# Side-chain choices for a nanobody against phosphoribosyl-ATP pyrophosphatase

This site on phosphoribosyl-ATP pyrophosphatase poses a mixed chemical problem. Its helices carry aliphatic side chains and tyrosines among charged groups, while an adjoining loop exposes polar backbone. A binder has to cover the greasy surfaces without stranding polar atoms away from water.

The target sequence is: MSKFCEVVNELYKIVEERKEKLPEGSYTAKLFRKGEDKILQKVGEEAVETILAFKSGDKNHTVYETADLIYHLLVALVNKGITLDEIGEELQKRMK

The starting nanobody is: QVQLVETGGGLVQPGGSLRLSCTASGFTIEYANMHWVRQAPGKGLEWLSGINGFTGNTFYADSVKGRFTISRDNAKNTLYLQMNSLQPDDTAVYFCAKDESDFRFGEMDYWGQGTQVTVSS

Residues are numbered sequentially along each chain, not by an antibody scheme, and all mutations are in the binder. The structures are computed models, so every effect on binding is a prediction rather than a measurement. Each mutant is compared with the current lead, initially the starting nanobody.

## Phe54→Trp

What does a larger ring do at this CDR2 position?

It is predicted to impair binding. Phe54 rests against target Leu11 and Ile14, whereas the tryptophan mutant has no reliably modelled pose. The indole may be too bulky for this patch.

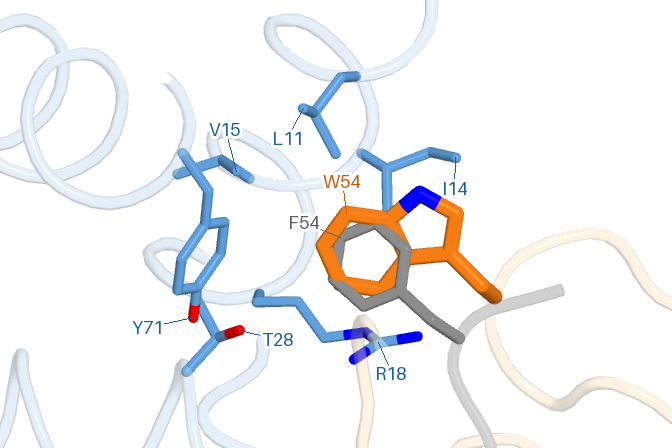
Phe54→Trp is shown with the old side chain gray, the new one orange, and target residues, including Leu11 and Ile14, blue. Each close-up shows one of several predicted models, with close polar atoms joined by dashes; the text goes by what most predictions agree on, which may be fewer bonds.

## Asp99→Ser

What happens when this CDR3 acid becomes a small alcohol?

Predicted affinity decreases. Asp99 makes no consistent target contact, so contacts do not explain why the mutant's placement becomes uncertain. The aspartate might help shape CDR3.

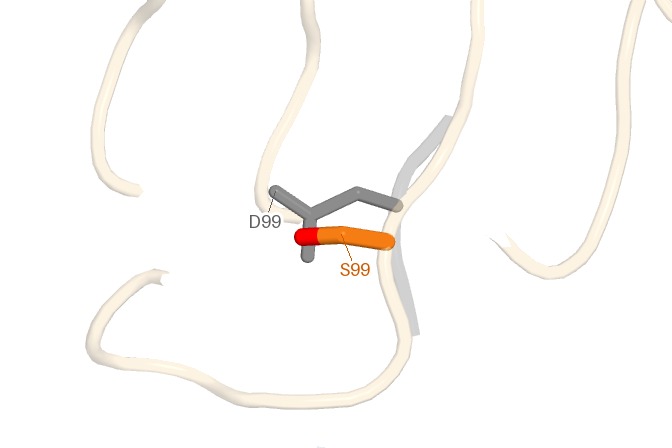
Asp99→Ser has no target residue near enough to be drawn.

## Tyr31→Thr

How does threonine compare with tyrosine in CDR1?

Predicted binding is weaker. Tyr31 lies against target Arg18 and Pro23, and the mutant finds no dependable fit. Threonine keeps a hydroxyl but probably lacks the ring's reach and broad face.

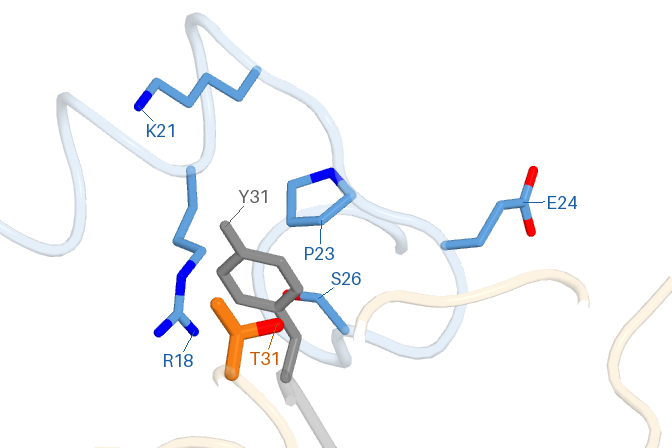
Tyr31→Thr appears beside target Arg18, Lys21 and Pro23.

## Arg104→Asn

What follows from replacing this CDR3 cation with an amide?

The modelled interaction gets weaker. Arg104 forms a salt bridge with target Asp68 and a hydrogen bond to target Tyr64, and leans on both. The mutant cannot be placed confidently, plausibly because asparagine offers neither the charge nor the length.

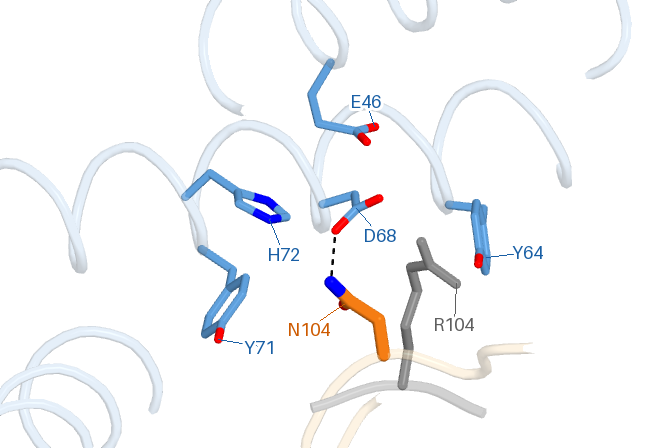
Arg104→Asn is drawn with target residues including Tyr64 and Asp68.

## Phe105→Tyr

Does adding a hydroxyl to this CDR3 ring matter?

It is predicted to weaken binding. Phe105 only grazes target Tyr64, yet the mutant's pose is uncertain. So marginal a contact leaves the result unexplained.

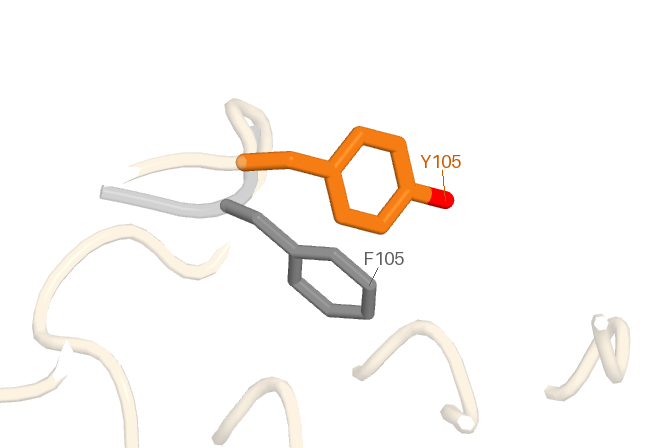
Phe105→Tyr is shown with no target residue in drawing range.

## Asp102→Gly

What if this CDR3 side chain is removed?

Predicted affinity decreases. Asp102 nestles against target Ser26 and Tyr27 and hydrogen-bonds to target Ser26 and Thr28, including the latter's backbone. Glycine gives no trustworthy pose, probably because the carboxylate is gone and perhaps because the loop loosens.

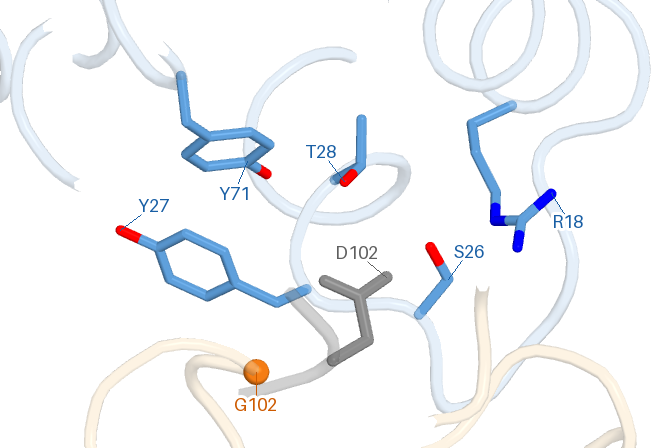
Asp102→Gly appears with target Arg18, Ser26, Tyr27 and Thr28.

## Phe54→Lys

How does a positive charge fare at position 54?

Predicted binding is far weaker. The ring that covers target Leu11 and Ile14 is lost, and no convincing complex emerges. Lysine's charge is likely costly beside these hydrocarbons and near target Arg18.

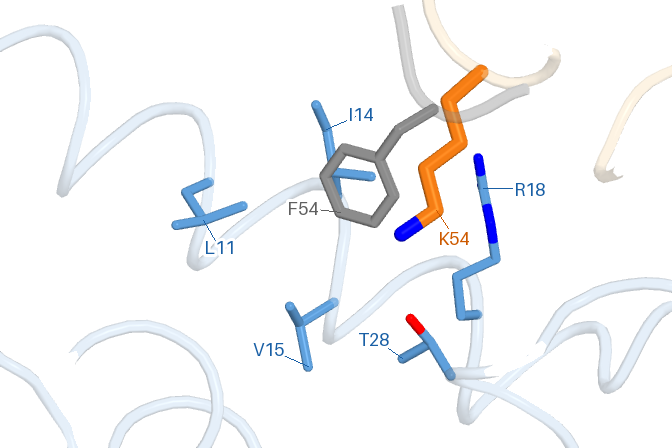
Phe54→Lys is laid onto the current lead's pose near target Leu11, Ile14 and Arg18.

## Ser101→Asn

What does an amide do in place of this CDR3 hydroxyl?

It is predicted to improve binding, and the mutant becomes the current lead. Both residues merely brush target Tyr27, but binder Phe54 gains packing against target Thr28 and Tyr71. The benefit may therefore be indirect, arising from how the nanobody sits.

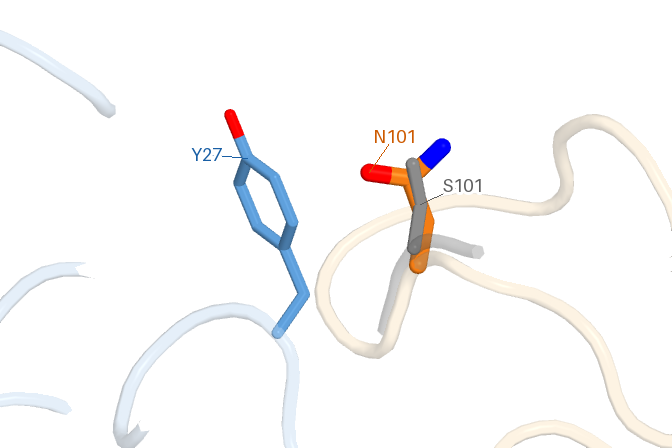
Ser101→Asn is shown beside target Tyr27.

## Phe103→Tyr

What comes of a hydroxyl on this CDR3 ring?

The modelled interaction gets stronger, and Tyr103 is carried forward with Asn101. In the current lead, Phe103 touches target Tyr27, Asp68 and Tyr71. Tyrosine keeps the Asp68 and Tyr71 contacts and adds a hydrogen bond to Asp68. Giving that carboxylate a donor seems to outweigh the lost packing, which includes that of binder Arg104 against Asp68.

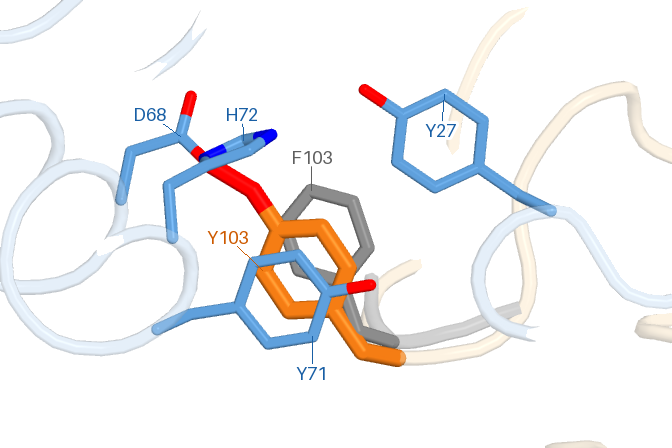
Phe103→Tyr appears among target Tyr27, Asp68, Tyr71 and His72.

## Phe27→Met

How does a flexible thioether compare with this CDR1 ring?

Predicted affinity is essentially unchanged, so the binder keeps Phe27. The ring lies on target Glu24 and Gly25, which methionine only skims. Close packing here apparently contributes little.

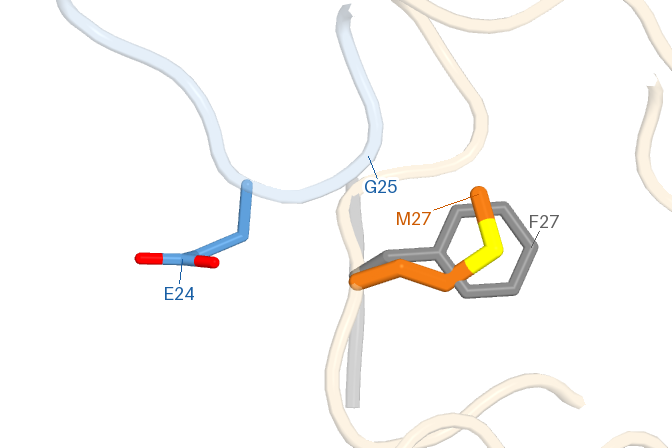
Phe27→Met is drawn next to target Glu24 and Gly25.

## Asn101→Met

What if position 101 turns nonpolar?

Predicted affinity increases, and Met101 replaces asparagine in the current lead. Asn101 by now sits against target Tyr27, as does methionine, whose pliable chain may suit an aromatic surface better. Binder Asp102 also gains a hydrogen bond to that tyrosine's backbone, which could contribute.

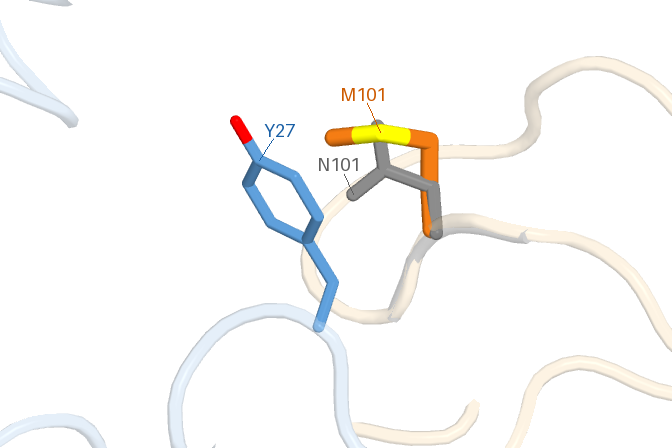
Asn101→Met is shown alongside target Tyr27.

## Phe105→Trp

What is the effect of enlarging the ring at position 105?

It is predicted to impair binding severely. Neither ring holds a steady target contact, but the nanobody shifts. Binder Phe27 loses its packing on target Glu24, binder Phe54 leaves target Tyr71, and binder Asp102 loses a salt bridge with target Arg18. The extra bulk may disturb the arrangement of the loops.

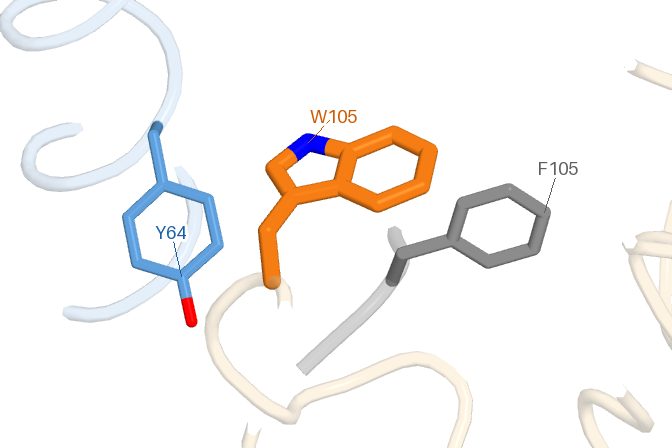
Phe105→Trp appears near target Tyr64, with the old binder laid onto the new pose.

## Phe54→Asp

How does a negative charge fare at position 54?

Predicted affinity decreases sharply. Phe54 now contacts target Leu11, Ile14, Val15, Arg18, Thr28 and Tyr71, while the aspartate mutant has no credible docking position. Even with arginine nearby, a short carboxylate seems ill suited to this largely nonpolar pocket.

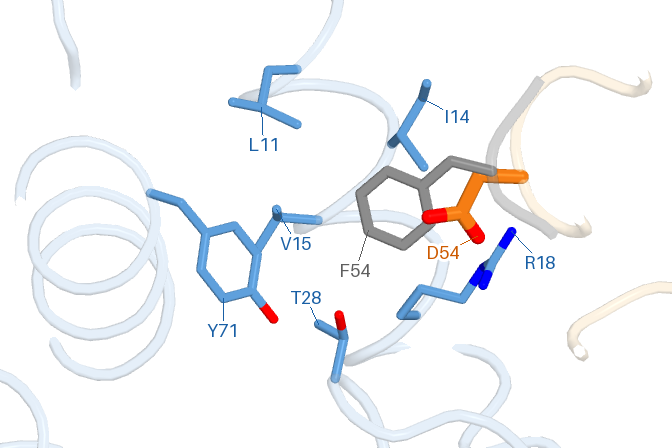
Phe54→Asp is superimposed on the current lead's pose by target Leu11, Ile14, Val15 and Arg18.

## Tyr31→Ala

What happens when position 31 is cut back to a methyl group?

The modelled interaction gets much weaker. Besides covering target Arg18 and Pro23, Tyr31 now hydrogen-bonds to target Lys21. Alanine presumably cannot replace either role, and the mutant's placement is unresolved.

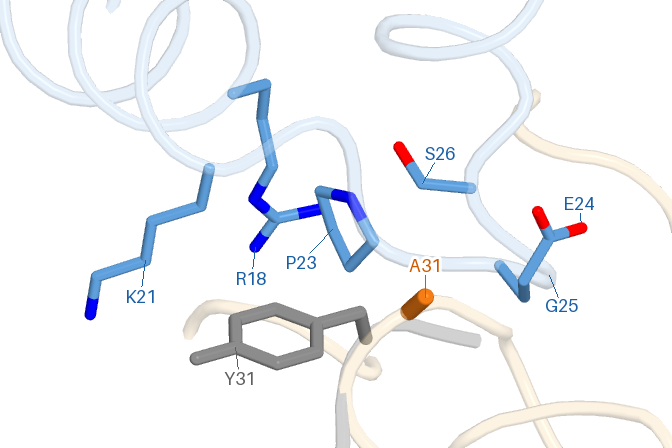
Tyr31→Ala is overlaid on the current lead's pose beside target Arg18, Lys21 and Pro23.

## Asp102→Arg

What does reversing the charge at position 102 do?

It is predicted to weaken binding greatly. Asp102 pairs with target Arg18 and hydrogen-bonds to target Ser26, Thr28 and the backbone of Tyr27 and Thr28. Arginine yields no reliable pose, probably because it puts a long, positive donor where a compact acceptor fits.

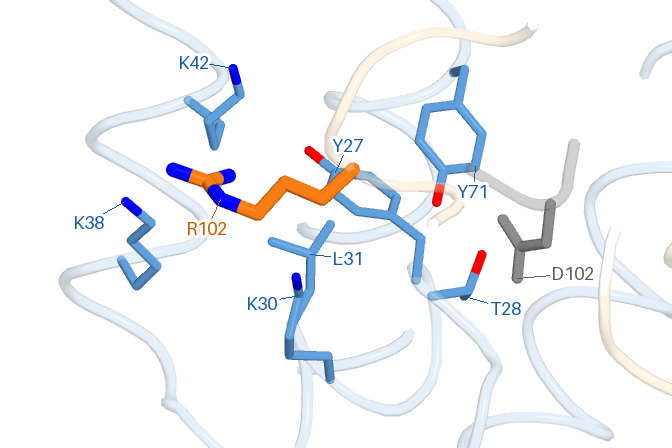
Asp102→Arg is placed on the current lead's pose, with target residues including Tyr27, Thr28 and Lys30.

## Phe54→Leu

How does an aliphatic side chain compare with the ring at position 54?

Predicted binding is weaker. Leucine keeps contact with target Ile14 and Arg18, and its backbone hydrogen-bonds to Arg18, but it misses target Leu11, Val15, Thr28 and Tyr71. New packing between binder Ala32 and target Gly25 apparently cannot make up for the underfilled pocket.

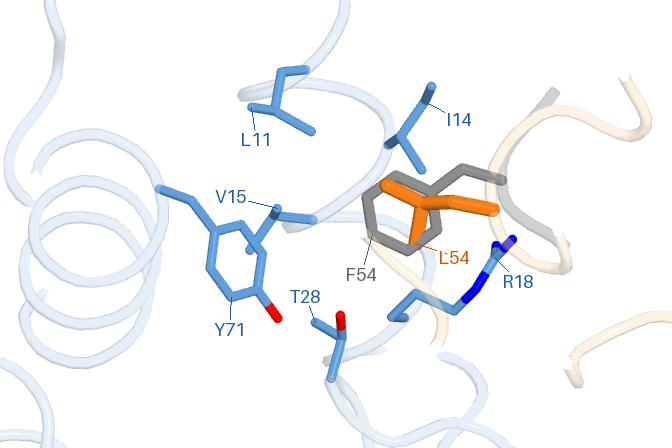
Phe54→Leu is shown among target Leu11, Ile14, Val15, Arg18, Thr28 and Tyr71.

## Ser101→Met + Phe103→Tyr

The best design of the series carries Ser101→Met + Phe103→Tyr, and its predicted binding is far stronger than the starting nanobody's, with a confidently modelled interface.

Its sequence is: QVQLVETGGGLVQPGGSLRLSCTASGFTIEYANMHWVRQAPGKGLEWLSGINGFTGNTFYADSVKGRFTISRDNAKNTLYLQMNSLQPDDTAVYFCAKDEMDYRFGEMDYWGQGTQVTVSS

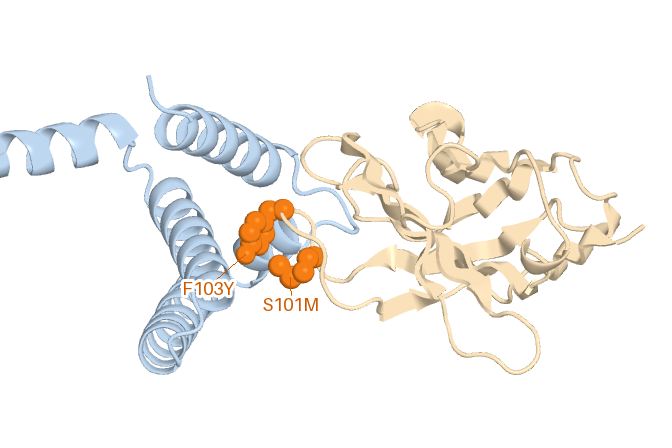
The final complex shows the target in pale blue and the binder in pale orange, with side chains that differ from the start as orange spheres.

## What does this target want from a binder?

The predictions favor an interface carried by binder positions 31, 54 and 101 to 104. Phenylalanine at 54 suits the pocket around target Leu11 and Ile14, and tyrosine at 31 spans target Arg18, Lys21 and Pro23. In CDR3, they favor methionine at 101 against target Tyr27 and aspartate at 102 for target Arg18 and the donors from Ser26 to Thr28. Target Asp68 is best served by a tyrosine hydroxyl at 103 and an arginine at 104.

Binder position 27 tolerates methionine, but the models argue against resizing or, especially, charging position 54, shortening 31 or 104, and removing or reversing the charge at 102. They also favor keeping binder Asp99 and Phe105, whose tested replacements lower predicted affinity even though these residues hardly meet the target.